# Minibinder swaps against a Cellvibrionales DUF3301 domain-containing protein

Target sequence: MSLSIYHILFLSLGLLLGWYFFSELKVRELTLQAARKHCQLMQVQLLDQSVGLYRVWFKRGADKRLHWWRNYQFEFTSTGEERYQGFIIVLGNRVESIDLGVHKFPDQEN

Starting binder sequence: DHEEYLFFKKLSLILFKIIMELIKLRELELLRNVRNSPYARRNPEYRREREERIRRETLRPMRPIFIIMIIHLKIMDYAAAQ

Modelled complex:
């Protein structure tokens, strides 16, 4: 008994959607952990303890293979009265960069 | 045959609905985190802006899923016509 075309189409759909969904969940958790660590090192507070997917594209990694390029956005505060935006770029499963953008340094003299 | 087509079409629509609900649950989790944030409690303008941004960001991953759904259903209809 062979598989019908409908069995093949549904299996393909399930694999594609599963791959899409689980890849996003894995990378989102990795990105959140990186944002928490970086904000802790820079002595700023990560607002909402979350990151948002800002942009998705394809880019070629160092191994010359195409990978998902993900740009996550988060917000942080240095003094508690203002907020700034930061961005994390993830290529595949690796954090490529963390950019805190323009912000004022926290007052460390007090 | 036609019964098989209807069966898998129904399964495909259920799967798409499930994936959409999972994305919506993630939106609800993010909205809850903002409402529990001490900074957001002190800054209602920030809370409203962040909540609106979260709702927009939920739509972004839904677009590829809608496109996949449309393509999948069209391929199923083509296969049924053969």
């Amino acid at each position: 008994m062979s598989l019908s075309i409908y069995h093949i189409l549904f299996l393909s759909l399930g694999l594609l959607l599963g791959w899409y969904f689980f890849s996003e969940l894995k990378v989102r958790e990795l990105t959140l952990q990186a944002a928490r660590k970086h904000c802790q090192l820079m002595q700023v507070q990560l607002l909402d303890q979350s990151v948002g997917l800002y942009r998705v594209w394809f880019k070629r990694g160092a191994d010359k293979r195409l990978h998902w390029w993900r740009n996550y956005q988060f917000e942080f505060t240095s003094t508690g009265e203002e907020r700034y935006q930061g961005f994390i770029i993830v290529l595949g499963n690796r954090v490529e960069s963390i950019d805190l953008g323009v912000h004022k340094f926290p007052d460390q003299e007090n | 045959d036609h019964e098989e087509y209807l069966f898998f079409k129904k399964l495909s629509l259920i799967l798409f609905k499930i994936i959409m609900e999972l994305i919506k649950l993630r939106e609800l989790e993010l909205l809850r985190n903002v409402r529990n944030s001490p900074y957001a409690r002190r800054n209602p303008e920030y809370r409203r802006e962040r909540e609106e941004r979260i709702r927009r960001e939920t739509l972004r991953p839904m677009r590829p899923i809608f496109i996949i759904m449309i393509i999948h259903l069209k391929i199923m209809d083509y296969a049924a016509a053969q």

The site on this bacterial protein had two parts. One was a largely hydrophobic helical stretch from Ile5 to Arg28. The other was a patch of strands and loops including Asp48, Leu53, Glu75 and Arg83. The 82-residue binder laid its first and third helices along the hydrophobic stretch, and its third also reached the patch. Every structure and binding outcome here was computed, not measured.

Each trial was compared with the baseline, the best design up to that point.

## Trial 1: Lys17Leu

Lys17Leu left predicted affinity about the same and was not kept. Neither side chain at this first-helix position made a lasting contact with the target, so the added hydrophobic surface apparently had no partner.

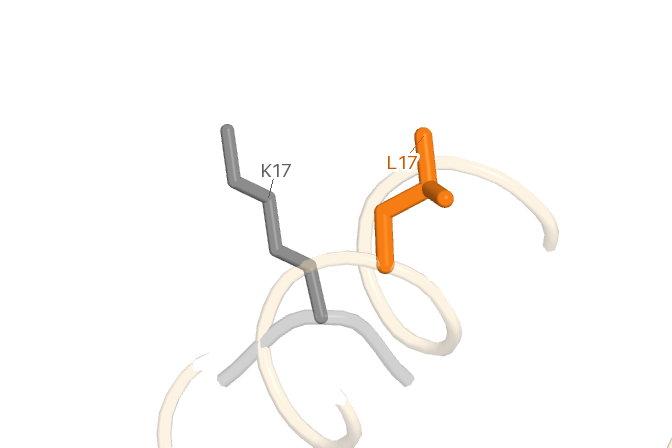
Lys17Leu, with no target residue near enough to draw; close-ups show old side chains in gray, new ones in orange and target residues in blue. Throughout, dashed lines are the polar contacts of just the one model drawn; the text goes by what most predictions agree on, which may be fewer bonds.

## Trial 2: Arg60Met

Arg60Met increased predicted affinity and became the baseline. In the third helix, arginine had hydrogen-bonded to the backbone of target Leu53. Methionine instead nestled against target Leu53 and Val56, suggesting that this strand surface suited nonpolar contact better than a charged group.

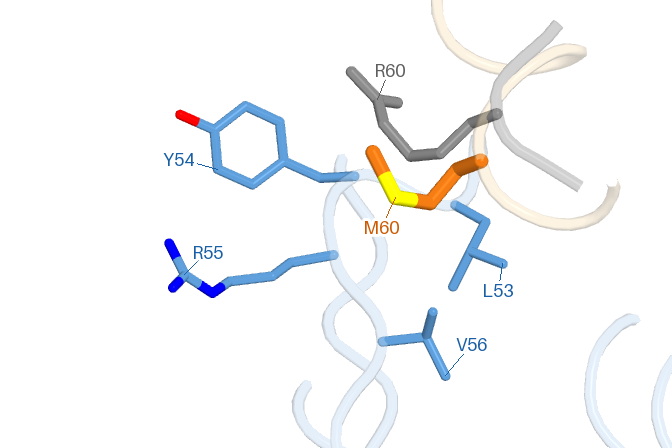
Arg60Met with target Leu53, Tyr54, Arg55 and Val56.

## Trial 3: Pro61His

With Pro61His, the design was expected to be a stronger binder, and the swap was carried forward. Proline had made a backbone hydrogen bond to target Tyr20. Histidine also bonded to Tyr20 and leaned against target Glu24, while binder Arg53 gained a hydrogen bond to target Gln73. A polar ring may suit this edge of the hydrophobic stretch, and removing proline may have eased the third helix.

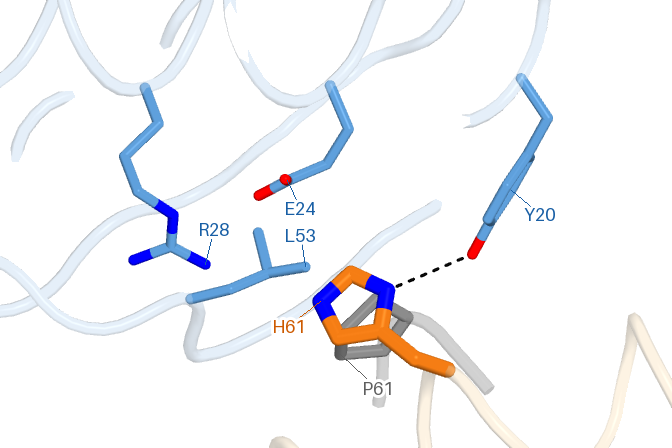
Pro61His with target Tyr20, Glu24, Arg28 and Leu53.

## Trial 4: Leu30Arg

The predicted effect of Leu30Arg was neutral, and the baseline stood. Leucine, in the first helix, had no persistent target contact. Arginine brought a positive charge near target Arg28, but any repulsion seemed small or offset.

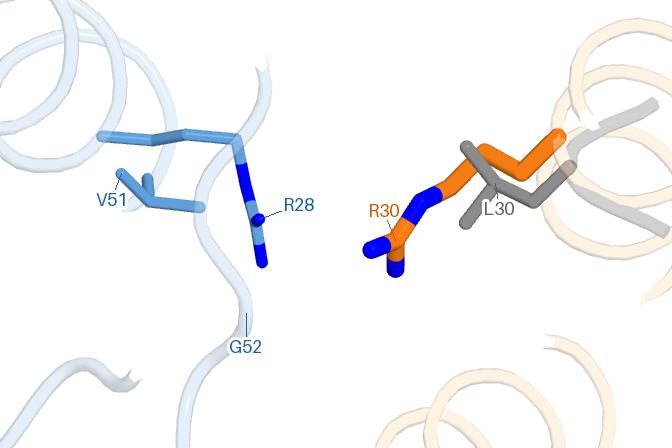
Leu30Arg with target Arg28, Val51 and Gly52.

## Trial 5: Leu11Pro + Ile23Trp + Leu30Arg

Leu11Pro + Ile23Trp + Leu30Arg left the design about as likely to bind, by the model, and none was kept. All three lay in the first helix. Proline retained leucine's contact with target Phe10, and arginine again approached target Arg28. Tryptophan covered target Tyr20, Phe21 and Glu24, where isoleucine had reached only Phe21. Gains and costs may have cancelled.

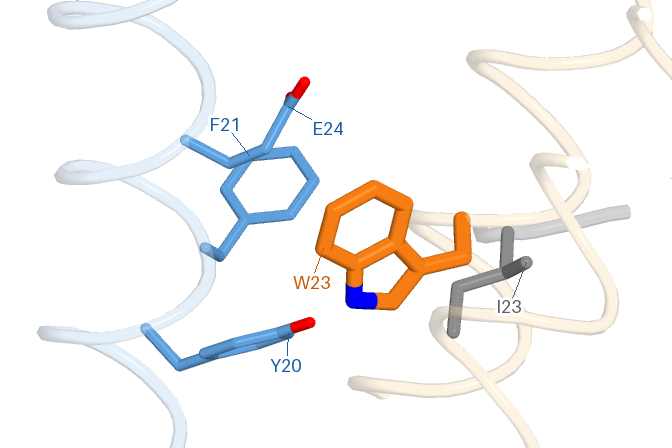
Ile23Trp with target Tyr20, Phe21 and Glu24.

## Trial 6: Arg53Thr + Glu57Gln + Ala79Leu

Predicted affinity decreased sharply with Arg53Thr + Glu57Gln + Ala79Leu, and the set was discarded. Short, neutral threonine lost arginine's salt bridge to target Glu75 and hydrogen bond to target Gln73. Glutamine rested on target Gly52, giving up glutamate's salt bridge to target Arg28. Leucine, like alanine, touched target Ile5. The lost charge pairs in the third helix were a plausible cause, though no swap was isolated.

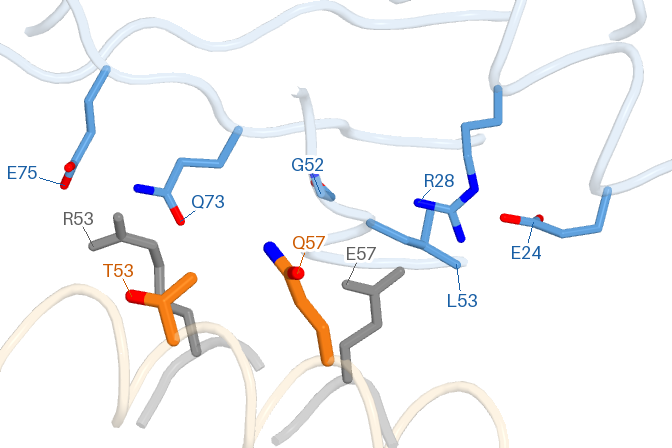
Glu57Gln and Arg53Thr with target Glu24, Arg28, Gly52, Leu53, Gln73 and Glu75.

## Trial 7: Glu45Thr + Arg50Tyr + His61Phe

Glu45Thr + Arg50Tyr + His61Phe gave what was expected to be a weaker binder, so the baseline stayed. Position 45 only grazed target Arg83 either way. Tyrosine preserved arginine's hydrogen bond to target Ser50 but not its salt bridge to target Asp48. Phenylalanine lay against target Tyr20, Phe21 and Glu24, bonding to Tyr20 only through backbone. The added aromatic contact in the third helix apparently did not repay the polar losses.

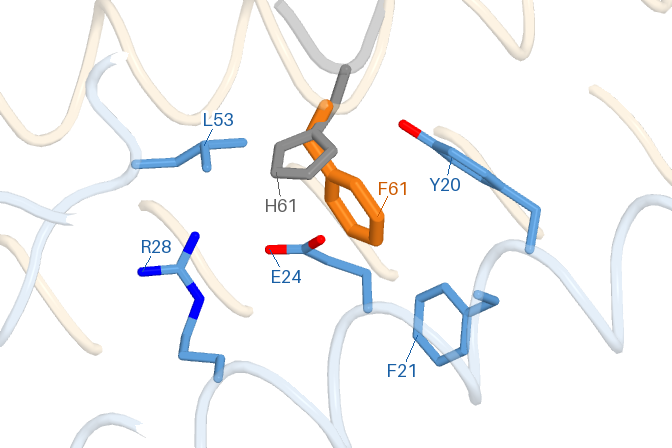
His61Phe with target Tyr20, Phe21, Glu24, Arg28 and Leu53.

## Trial 8: Met76Lys

Met76Lys made the design much less likely to bind, by the model, and was dropped. Methionine, late in the third helix, had only brushed target Tyr6 and Leu9. Lysine found no stable partner and the binder shifted position, with its Tyr5 and Phe8 leaving target Tyr6. A charge may be unwelcome beside this nonpolar surface, although methionine's faint contacts alone did not explain so large a loss.

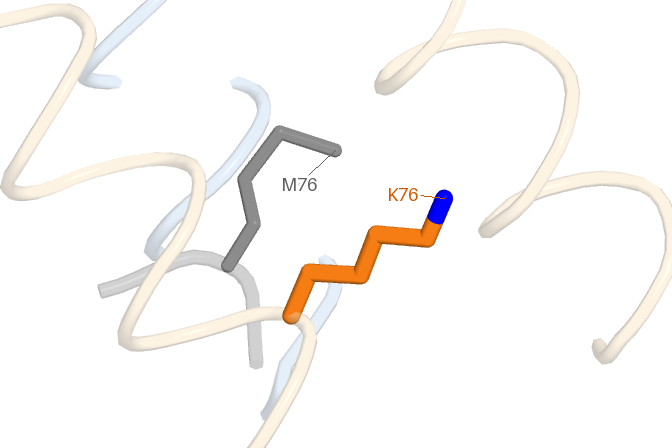
Met76Lys, with the old binder laid onto the new pose and no target residue near enough to draw.

## Trial 9: Met60Val

Predicted affinity held roughly steady with Met60Val, and methionine stayed. It had lain along target Leu53, Tyr54 and Arg55, while valine met Leu53, Arg55 and Val56. Together with the earlier arginine result, this suggested that nonpolar character mattered more here than length.

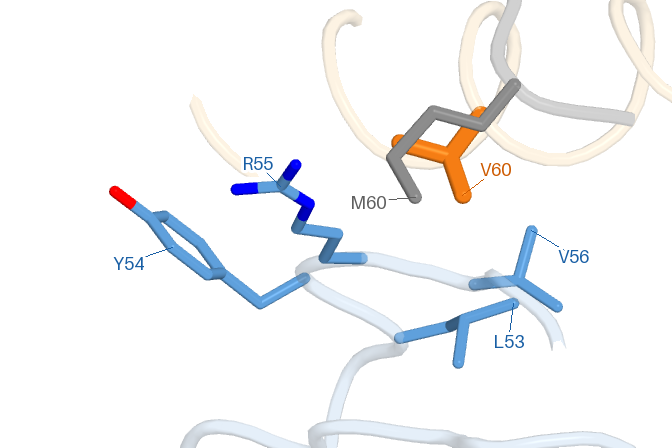
Met60Val with target Leu53, Tyr54, Arg55 and Val56.

## Trial 10: Glu57Arg

The predicted effect of Glu57Arg was strongly negative, and it was not adopted. Glutamate, although near the like charge of target Glu24, had paired with target Arg28 and rested against target Leu53. Arginine lost both contacts and merely skimmed target Val51 and Gly52. Reversing the charge beside Arg28 probably hurt, consistent with the decline when glutamine was among the swaps.

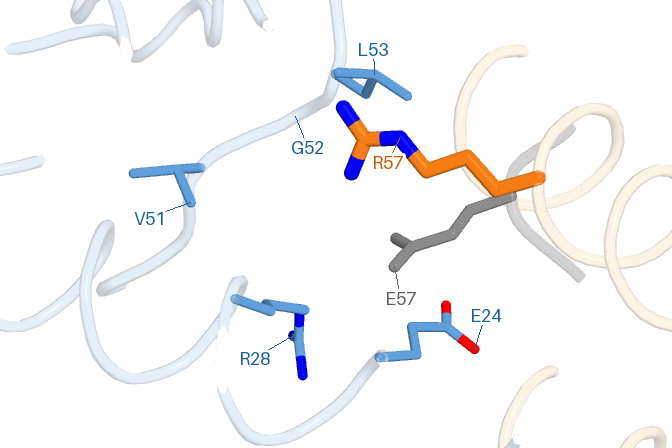
Glu57Arg with target Glu24, Arg28, Val51, Gly52 and Leu53.

## Trial 11: Glu49Leu

Glu49Leu decreased predicted affinity and was set aside. This third-helix glutamate had formed a salt bridge with target Arg83, which leucine hardly reached. The bridge seemed worth more than relief from the nearby negative charge of target Glu75.

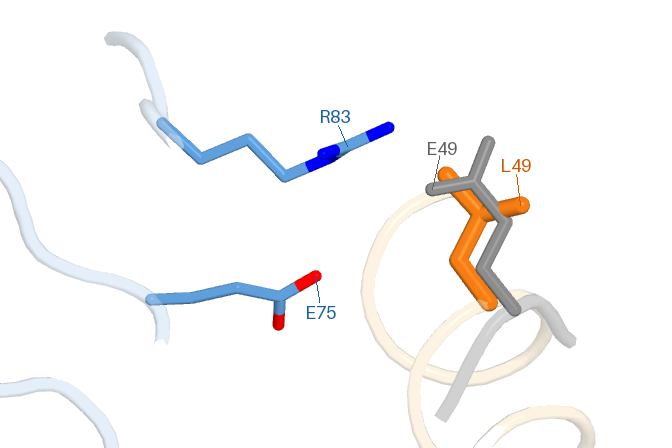
Glu49Leu with target Glu75 and Arg83.

## Trial 12: Phe8Gln

The Phe8Gln variant was expected to be a weaker binder, and phenylalanine was retained. Its ring, early in the first helix, had fitted against target Tyr6, His7 and Phe10. Glutamine reached only Tyr6, suggesting that this aromatic cluster needed a broad nonpolar partner.

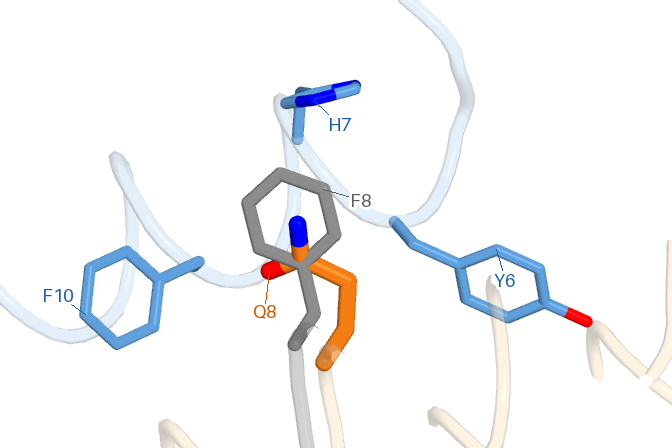
Phe8Gln with target Tyr6, His7 and Phe10.

## Trial 13: Ser37Leu + Glu45Asp + Tyr46Phe

With Ser37Leu + Glu45Asp + Tyr46Phe, predicted affinity decreased greatly, and the baseline was unchanged. Ser37, in a binder loop, and Tyr46, in the third helix, had both hydrogen-bonded to target Asp48. Their replacements lacked hydroxyls and lost those bonds, although phenylalanine still lay against target Leu47, Glu75 and Arg83. Aspartate lost a marginal contact with Arg83, and binder Arg50 and Arg53 rearranged their salt bridges. Disruption around Asp48 was a likely cause, but the swaps could not be separated.

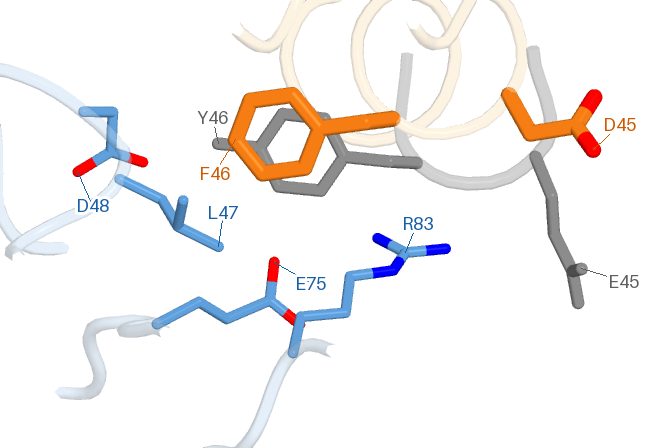
Tyr46Phe and Glu45Asp with target Leu47, Asp48, Glu75 and Arg83.

## Trial 14: Glu4Asn

Glu4Asn had no clear predicted effect and was not kept. Asparagine stayed against target Tyr6 but lost glutamate's hydrogen bond to target Ser4. That bond, near the start of the first helix, apparently contributed little.

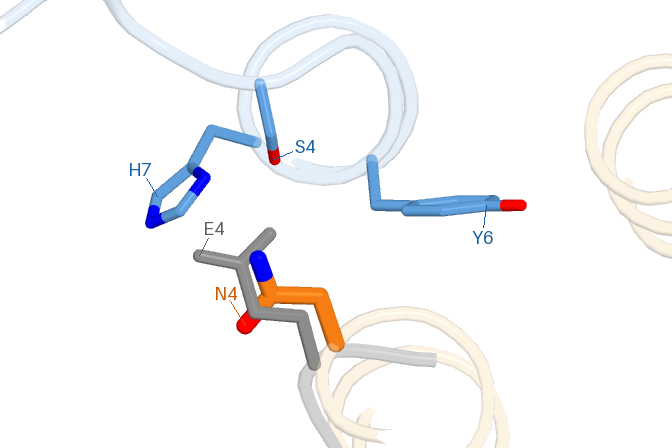
Glu4Asn with target Ser4, Tyr6 and His7.

## Trial 15: Ile19Phe + Ile23Trp + Arg26Val

Ile19Phe + Ile23Trp + Arg26Val increased predicted affinity, and all three entered the baseline. Each isoleucine had touched only target Phe21. Phenylalanine extended that contact to target Leu17 and Gly18, and tryptophan to target Tyr20 and Glu24. Valine also settled against Phe21, removing a positive charge that had been near target Arg28.

Fuller hydrophobic coverage by the first helix and less repulsion could both have helped. No single swap could be credited, and Trp23 had earlier been part of a neutral set.

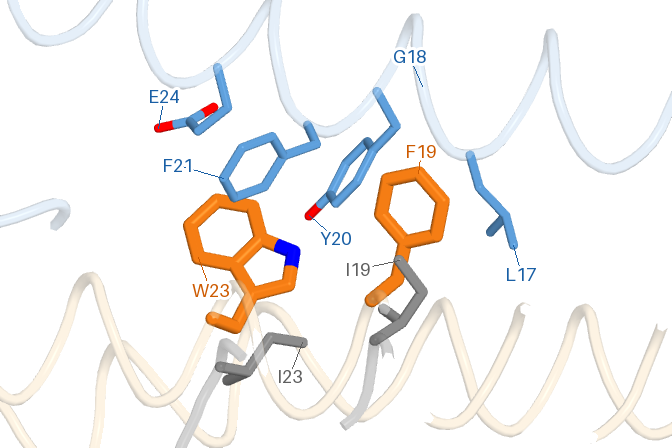
Ile19Phe and Ile23Trp with target Leu17, Gly18, Tyr20, Phe21 and Glu24.

## Trial 16: Ile65Leu

With Ile65Leu, the design was about equally likely to bind, by the model, so isoleucine remained. Both isomers reached from the third helix to target Leu17, where side-chain branching seemed unimportant.

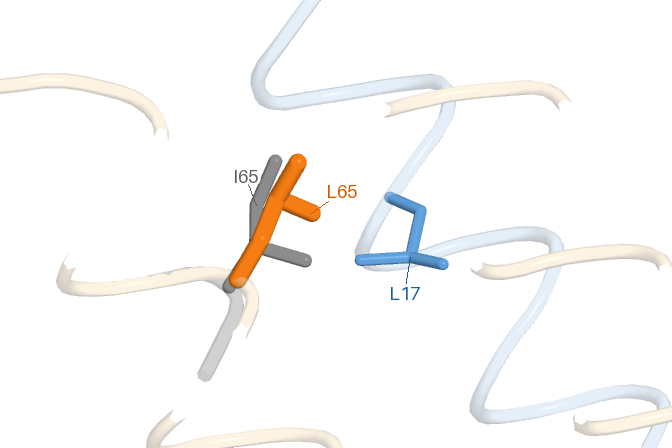
Ile65Leu with target Leu17.

## Trial 17: Leu11Pro

Leu11Pro left predicted affinity essentially unchanged and was not carried forward. Proline kept leucine's contact with target Phe10, although binder Glu4 lost a hydrogen bond to target His7 and binder Leu15 lost touch with target Leu17. Proline usually disturbs helices, and the contacts did not explain its tolerance here.

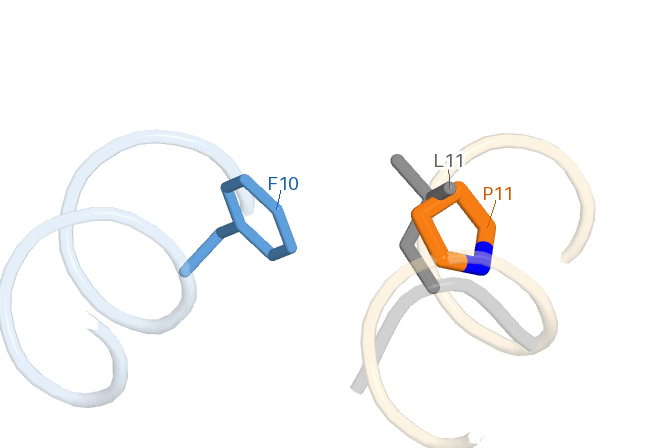
Leu11Pro with target Phe10.

## The resulting design

The best design overall came from trial 15 and carried Ile19Phe + Ile23Trp + Arg26Val + Arg60Met + Pro61His. It was expected to be a much stronger binder than the starting design, and its interface was modelled with confidence.

Final binder sequence: DHEEYLFFKKLSLILFKIFMELWKLVELELLRNVRNSPYARRNPEYRREREERIRRETLMHMRPIFIIMIIHLKIMDYAAAQ

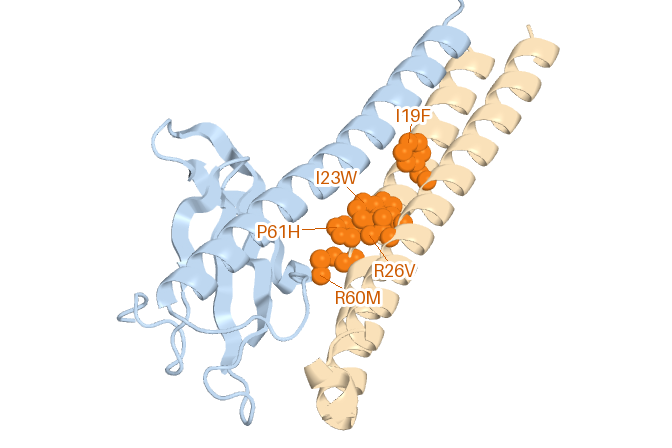
The final complex, with the target in pale blue, the binder in pale orange and side chains that differ from the start as orange spheres.

## What the target wants from a binder

Along the target's helical stretch, the predictions favored broad nonpolar coverage. Binder Phe8 suited target Tyr6, His7 and Phe10, while binder Phe19, Trp23 and Val26 were favored as a group around target Phe21. Binder position 60 preferred methionine or valine against target Leu53, and position 61 did well with histidine beside target Tyr20 and Glu24.

At the strand-and-loop patch, the predictions favored matched charges and hydrogen bonds. Single swaps supported glutamate at binder position 49, facing target Arg83, and at 57, although its bridge to target Arg28 was absent from the final model. Combined swaps suggested keeping binder Ser37, Tyr46 and Arg50 around target Asp48, and binder Arg53 against target Gln73 and Glu75.

Binder positions 4, 11, 17, 30 and 65 tolerated the swaps tried. The predictions argued against lysine at 76, arginine at 57, glutamine at 8, and stripping the patch of its polar partners.